# Substitutions in a minibinder against ribosomal protein mL43

The target was large ribosomal subunit protein mL43 from leotiomyceta, or possibly one domain of it.

Target sequence: MPLEALRSVARAQNGVGAFILQCKRLDFHYCDWAGSSKGMNTFLTSTLPAFARKNPGIEISVSPRPGRHPIIRGSYINGKQRAICVRNMQPSEILEKTELLKGASV

Starting binder sequence: MSERRRARLIRMYMRIFRKHMRRFIREGKSPTIDTEEDVQFDIEDEFEEEAERRGEEVSDEMGLILWIIFMEEFPRWVN

The predicted pose of the binder on its target:
Amino acid sequence: MPLEALRSVARAQNGVGAFILQCKRLDFHYCDWAGSSKGMNTFLTSTLPAFARKNPGIEISVSPRPGRHPIIRGSYINGKQRAICVRNMQPSEILEKTELLKGASV
Amino acid sequence: MSERRRARLIRMYMRIFRKHMRRFIREGKSPTIDTEEDVQFDIEDEFEEEAERRGEEVSDEMGLILWIIFMEEFPRWVN
Repeated sequence: MPLEALRSVARAQNGVGAFILQCKRLDFHYCDWAGSSKGMNTFLTSTLPAFARKNPGIEISVSPRPGRHPIIRGSYINGKQRAICVRNMQPSEILEKTELLKGASV
Repeated sequence: MSERRRARLIRMYMRIFRKHMRRFIREGKSPTIDTEEDVQFDIEDEFEEEAERRGEEVSDEMGLILWIIFMEEFPRWVN
């Protein structure tokens, strides 16, 4: 049993959202040729620029990872990171995951 | 979400996590950012498939809880 993880979750549940961490950086990784990255590649040109303009306090990096599924990785001010695989997602779904990572807490 | 359902989902997640971590260690993988993310995504994929089979919805809140669990547990297995 993951006692320390369960205890950490229990403390957070008494104040879910009270442990709000600011997202300082979002990294977007894509593959030019893989079908699983088609939605991400569209998102990067169609949607990400507007998101970036609305969120000037977040550093945004876009770089390829050939042969791998597309991901979004959030970095937070406490040094922690969270990554979400967005393979085969449409741009609207990828935006939802981007917003989720922006608003994520510990 | 009820505490019983949360506990059930956490137990299911941990069962899948342990299976994947035993394989991770058996295969002699080094814990890099890439290998950690790969095993995390494999665990999440299997967990989501099992939750769907059982008719369980996995909320964004549950997803955050499971991520915290992964972050706490993974280092204990590889250190």

All structures and binding effects described here were computed, and none was measured.

## Round 1: D60M and I69Y

The binder carrying D60M and I69Y was predicted to be far weaker than the parent sequence, which was the starting design. In the binder's third helix, D60 had rested against target L100, and I69 against target A5 and V9. The variant could not be placed reliably on the target. Either the lost charge or the bulkier ring may have been responsible, and neither substitution was kept.

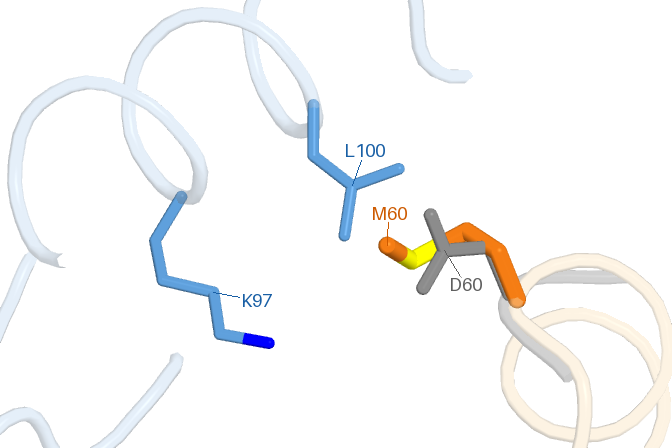
D60M laid onto the parent's pose, with the old side chain in gray, the new one in orange, and target K97 and L100 in blue. In every panel, a dashed line is a polar contact in that particular model; the text counts only contacts that most of the models share.

## Round 2: E44D and I68W

For the variant with E44D and I68W, predicted affinity fell. Binder E44, in the second helix, had made no lasting contact with the target, and I68, in the third, had only grazed target V9. These sparse contacts did not explain the loss, and the variant had no well-defined binding mode to examine. The parent sequence was retained.

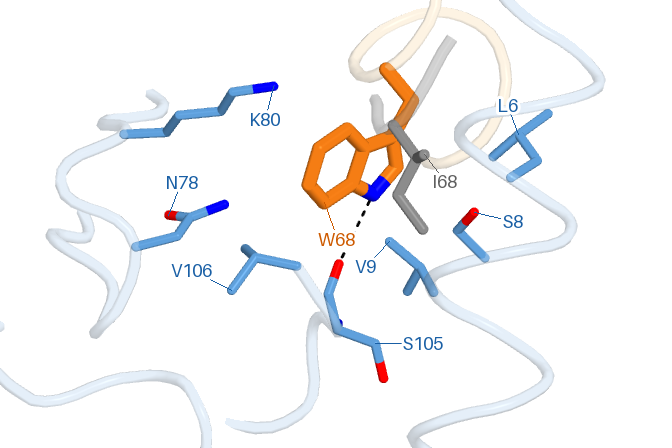
I68W with nearby target residues, including V9, K80, S105 and V106.

## Round 3: L64V

With L64V, the modelled binder held the target about as firmly as before. Binder L64 had lightly touched target R82, S105 and V106. The shorter valine brushed only R82, while binder W67 gained a contact with target L21. The full length of leucine therefore seemed dispensable, but the substitution was not carried forward from this round.

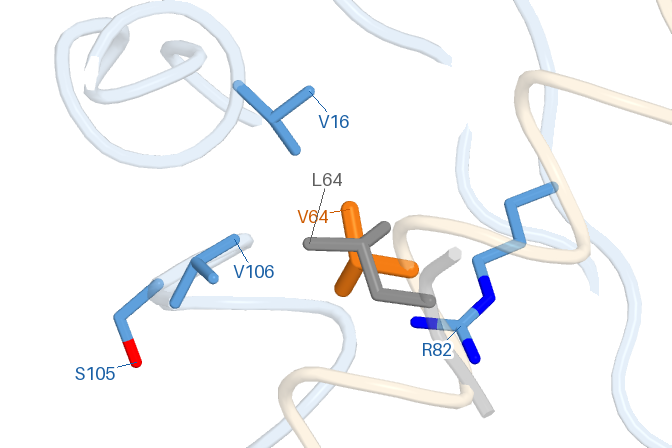
L64V beside target V16, R82, S105 and V106.

## Round 4: R6K

R6K made no appreciable difference to predicted complex formation. Binder R6, in the first helix, had formed a hydrogen bond to target Q13, whereas lysine found no regular partner. The salt bridge between binder D34 and target R68 also disappeared, suggesting that neither polar link contributed much. The parent sequence kept its arginine.

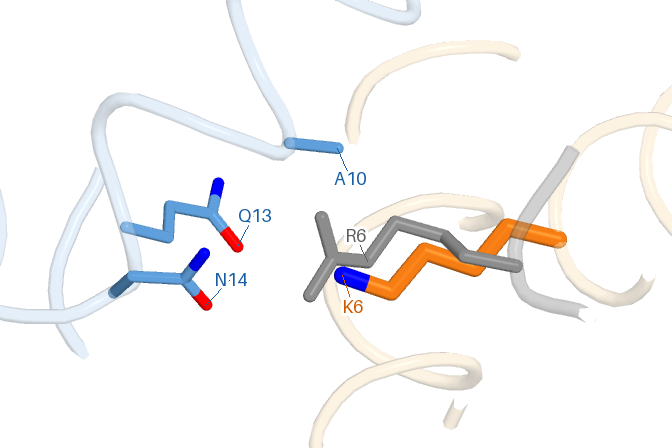
R6K near target A10, Q13 and N14.

## Round 5: E37G and E73D

With E37G and E73D, the computed interaction was strongly disfavoured. Binder E37, in the second helix, had formed salt bridges with target R65 and R73 and lain against target A83, while binder E73 had no stable contact. No dependable complex emerged, and the pair was discarded. E37G was the likelier cause, since glycine removes the carboxylate and tends to destabilize helices, but this round did not separate the substitutions.

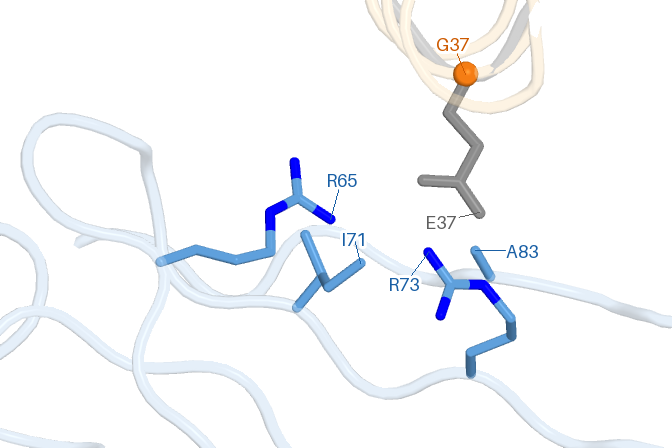
E37G laid onto the parent's pose, with target R65, I71, R73 and A83.

## Round 6: G63L and I69W

G63L and I69W gave a weaker predicted binder than the parent sequence. In the binder's third helix, G63 had just reached target R82, and I69 had sat against target A5 and V9. Both substitutions added bulk close to the target, so crowding was plausible, although the variant's position was too uncertain to show it. Neither was adopted.

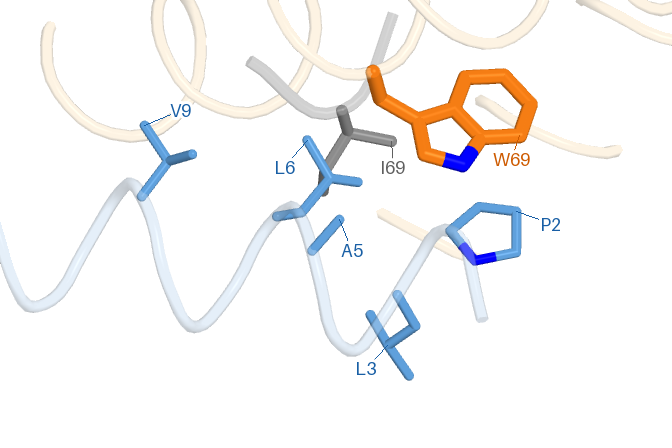
I69W among target P2, L3, A5, L6 and V9.

## Round 7: E37H

Predicted affinity dropped for the E37H variant, which had no reliable bound arrangement and was set aside. This time the effect belonged to binder position 37 alone. Histidine can form hydrogen bonds but lacks glutamate's negative charge, so it probably could not replace the salt bridges to target R65 and R73.

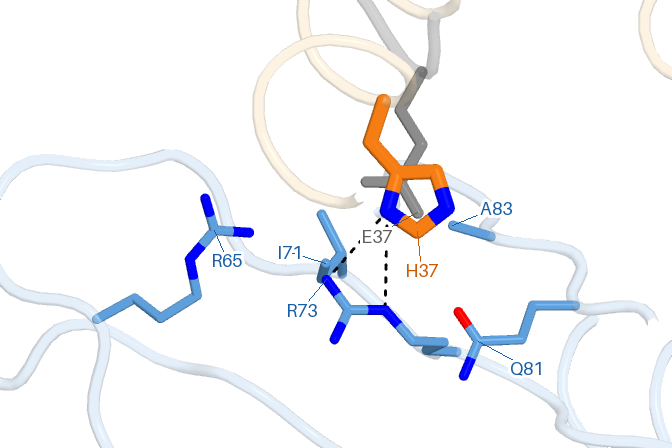
E37H with target R65, I71, R73, Q81 and A83.

## Round 8: I69W and E72L

With I69W and E72L, the binder was expected to hold the target much less firmly. Binder I69 had met target A5 and V9, and E72 had skimmed target A5 and S8. The variant's contacts could not be assigned, and the parent sequence stood. Every aromatic replacement of I69 had accompanied a loss, which suggested limited room there, though each had come with a second substitution.

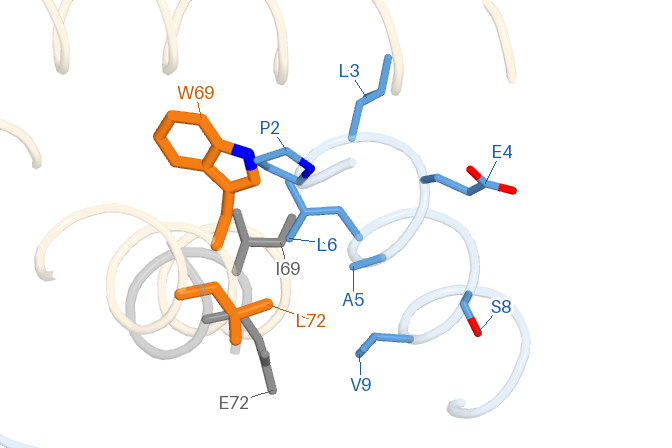
E72L and I69W beside target residues including A5, L6, S8 and V9.

## Round 9: L64F and E72D

L64F and E72D left predicted complex formation essentially unchanged. Binder F64 lay against target F19, replacing leucine's glancing contacts with target R82, S105 and V106. Binder E72 had been at the fringe of target A5 and S8, whereas D72 sat near the like charge of target E4. An aromatic gain may have offset a repulsion, or both effects may have been small. The pair was not retained.

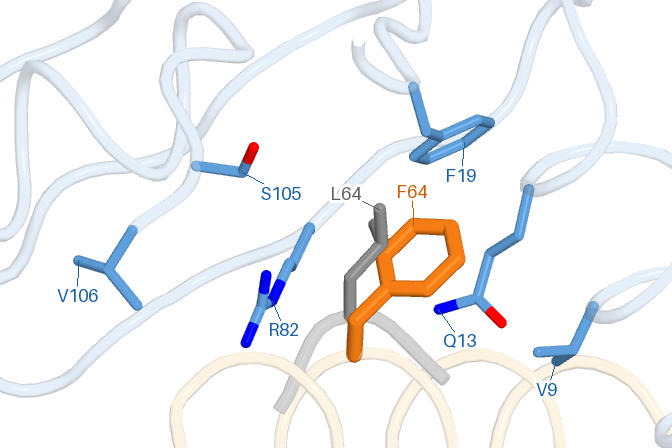
L64F with target V9, Q13, F19, R82, S105 and V106.

## Round 10: M14E and E73V

The computed strength of the interaction was largely unaffected by M14E and E73V. In the binder's first helix, M14 had grazed target P2, and E14 instead formed a salt bridge with target R7 as the binder shifted position. Binder residue 73 had no consistent partner in either form. The new ion pair brought no evident benefit, perhaps because charged groups must give up water to meet. The parent sequence remained in place.

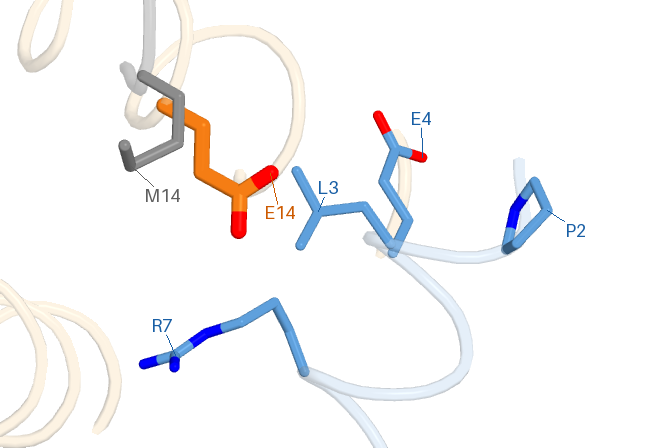
M14E near target P2, L3, E4 and R7.

## Round 11: I10F and I65L

The binder with I10F and I65L was predicted to be weaker than the parent sequence. Binder I10, in the first helix, had made hydrophobic contact with target L6, and I65, in the third, with target V9. Both replacements were also hydrophobic, yet no convincing placement was found. Side-chain shape may thus have mattered at one or both positions, and the isoleucines were kept.

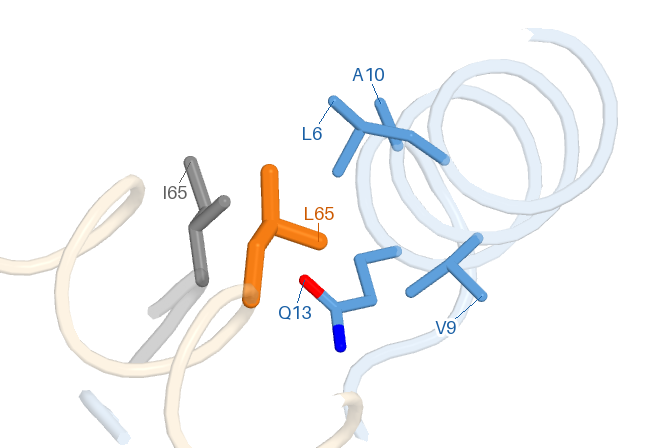
I65L beside target L6, V9, A10 and Q13.

## Round 12: F41L

F41L produced a large predicted gain in complex formation. In the binder's second helix, F41 had covered I71, A83, I84 and C85 on the target's strands. Leucine retained only A83 and I84, and the salt bridge from binder D34 to target R68 was lost, so added contact did not explain the gain. A smaller, branched side chain may have let the helix sit more comfortably against the strands. The F41L variant became the parent sequence.

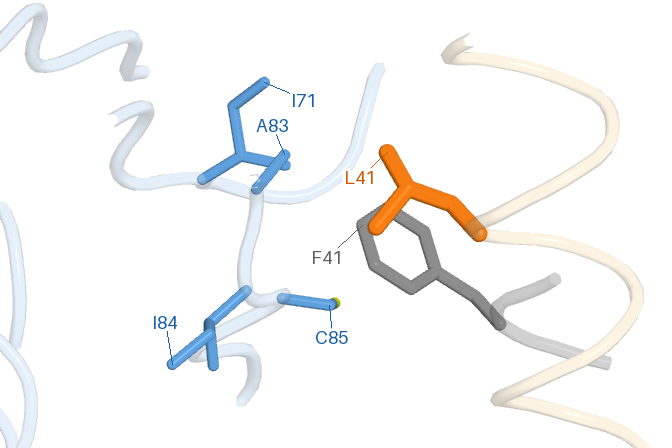
F41L against target I71, A83, I84 and C85.

## Round 13: L64V and I68W

For the variant with L64V and I68W, predicted affinity rose above that of the new parent sequence. Binder V64 brushed target R82, as leucine had. Binder I68 had rested on target A12 and F19 in this parent, whereas W68 only lightly touched target S105 and V106. The binder shifted, however, bringing its W67 against target Y76 and its M71 against target K80.

The benefit may have come from this repositioning of the third helix. L64V had been neutral alone and I68W had accompanied a loss alongside E44D, but both of those rounds preceded F41L, so neither substitution could be credited separately here. Both entered the parent sequence.

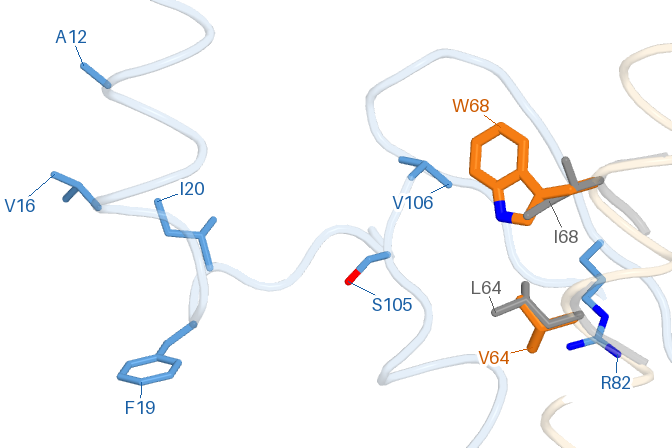
I68W and L64V with target residues including A12, F19, R82, S105 and V106.

## Round 14: G63E

With G63E, the modelled interaction was heavily disfavoured. The backbone of binder G63 had formed a hydrogen bond to target R82. Glutamate instead paired with target K97, and the binder moved. Its E44 gained a salt bridge to target R82, its W68 met target F19, and its W67 exchanged target V106 for L21. Glycine had probably allowed a close approach that these new contacts could not make up for, and it stayed in the parent sequence.

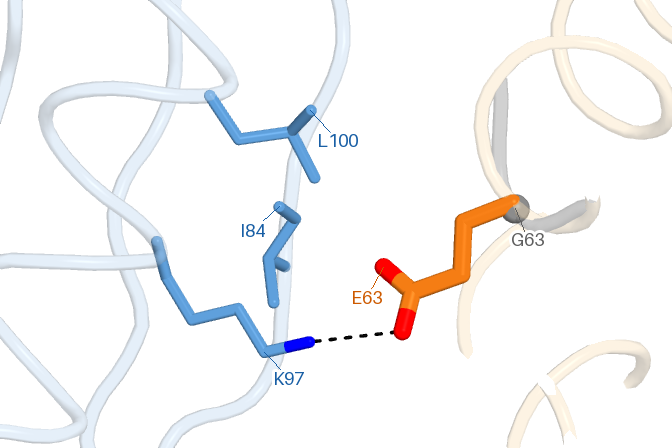
G63E with target I84, K97 and L100, the parent binder laid onto the new pose.

## Round 15: V64K

V64K gave a far weaker predicted binder, with no trustworthy bound position, and was rejected. The marginal contact between binder V64 and target R82 hardly accounted for so large an effect. Leucine, valine and phenylalanine had all been tolerated here, so the likely difficulty was lysine's positive charge near the target arginine.

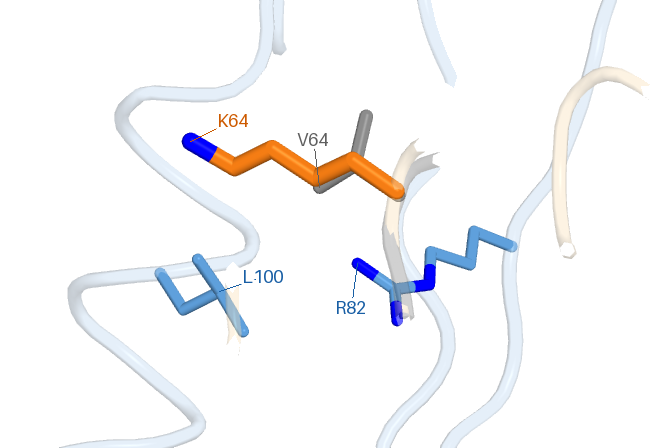
V64K laid onto the parent's pose, with target R82 and L100.

## Round 16: D38A and D60K

Predicted affinity fell steeply for the variant with D38A and D60K. Binder D38 had formed a salt bridge with target R68, while D60 had paired with target K97 and leaned on target L100. Alanine removed one negative charge and lysine reversed the other, plausibly spoiling the match to a basic surface. The variant's binding mode was unresolved, as was each substitution's share of the loss, and both aspartates were retained.

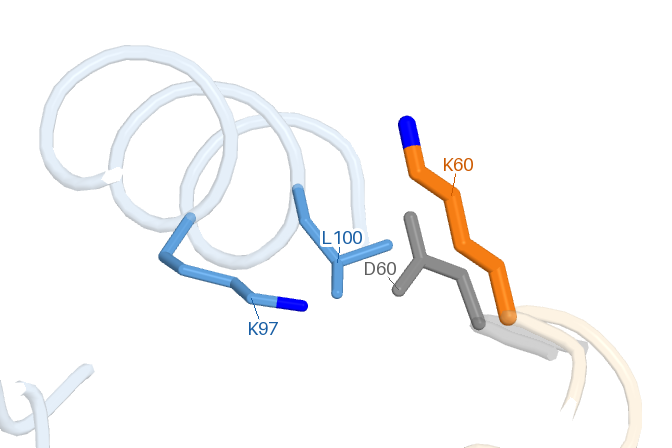
D60K laid onto the parent's pose, with target K97 and L100.

## Round 17: L41M

With L41M, the binder was predicted to grip the target much less firmly. In the parent sequence, L41 had fitted against target I71, A83 and I84, but the methionine variant could not be positioned with confidence. Methionine is hydrophobic and similar in size, though unbranched and more flexible. Together with the phenylalanine result, this suggested a preference for leucine's compact shape, and L41 was kept.

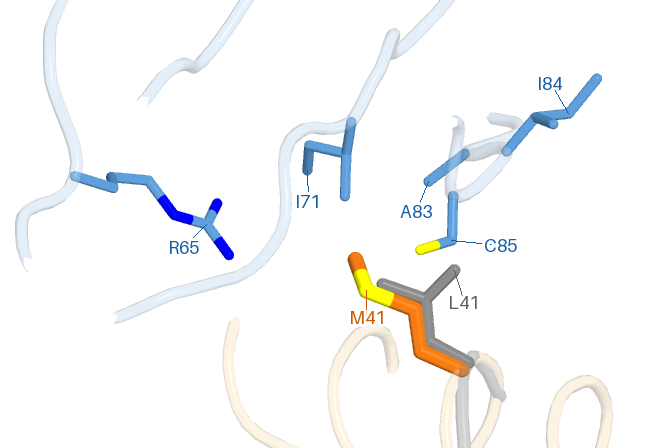
L41M laid onto the parent's pose, with target R65, I71, A83, I84 and C85.

## Round 18: E37D

E37D caused a large predicted loss in complex formation and was not adopted. Binder E37 had still bridged target R65 and R73 while lying against target A83, and the variant yielded no clear arrangement. Aspartate preserves the charge but is one methylene group shorter. Alongside the histidine result, this implied that the position needed reach as well as negative charge.

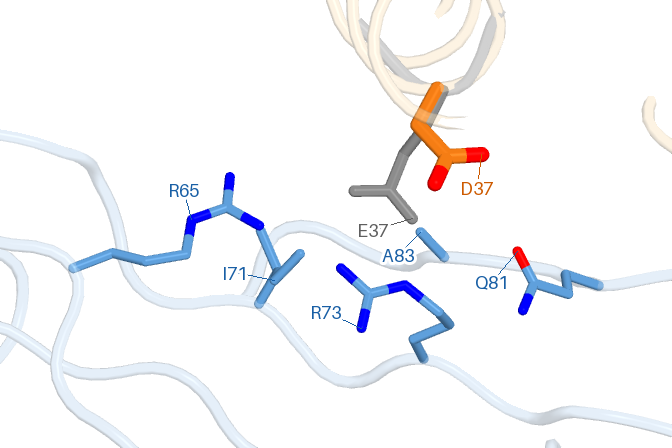
E37D laid onto the parent's pose, with target R65, I71, R73, Q81 and A83.

## The final design: F41L, L64V and I68W

The best design came from round 13 and carried F41L, L64V and I68W. It was predicted to bind far better than the starting design, and its interface was modelled with confidence.

Final binder sequence: MSERRRARLIRMYMRIFRKHMRRFIREGKSPTIDTEEDVQLDIEDEFEEEAERRGEEVSDEMGVILWWIFMEEFPRWVN

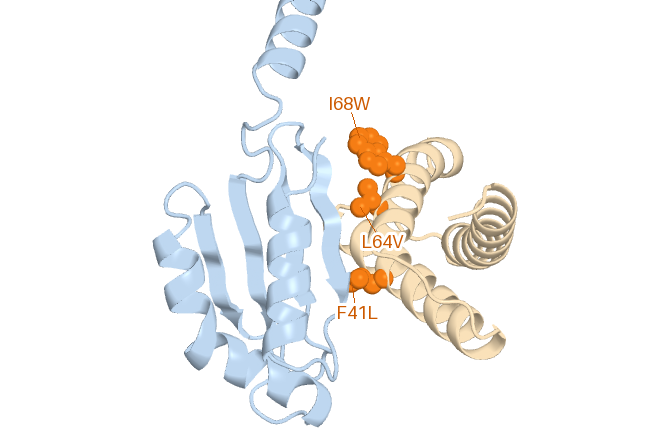
The whole final complex, with the target in pale blue, the binder in pale orange, and the side chains changed by F41L, L64V and I68W as orange spheres.

## What the target wanted from a binder

The predictions favoured acidic residues around a compact hydrophobic contact on the binder's second helix. Binder E37 paired with target R65 and R73, D38 with target R68, and D45 with target R87. The case for glutamate at position 37 was the clearest, since D38 was changed only in a pair and D45 was never varied. At binder position 41, leucine suited target I71, A83 and I84 much better than phenylalanine or methionine did.

On the binder's third helix, the favoured design had an acidic D60 beside target K97 and L100, glycine at position 63 with its backbone bonded to target R82, and a nonpolar residue at position 64. Binder W67, also never varied, lay against target Y76, Q81, R82 and V106 and hydrogen-bonded to the Q81 backbone, while binder M71 met target K80. Tryptophan at binder position 68 was favoured in combination with V64 and L41.

The predictions argued against shortening or neutralizing binder E37, placing glutamate at position 63, or placing lysine at position 64. Less certainly, because the substitutions came in pairs, they argued against removing the binder's acids at positions 38 and 60 or putting an aromatic ring at position 69. New salt bridges did not in themselves improve predicted binding, which seemed to depend more on how well the helices were seated against the target.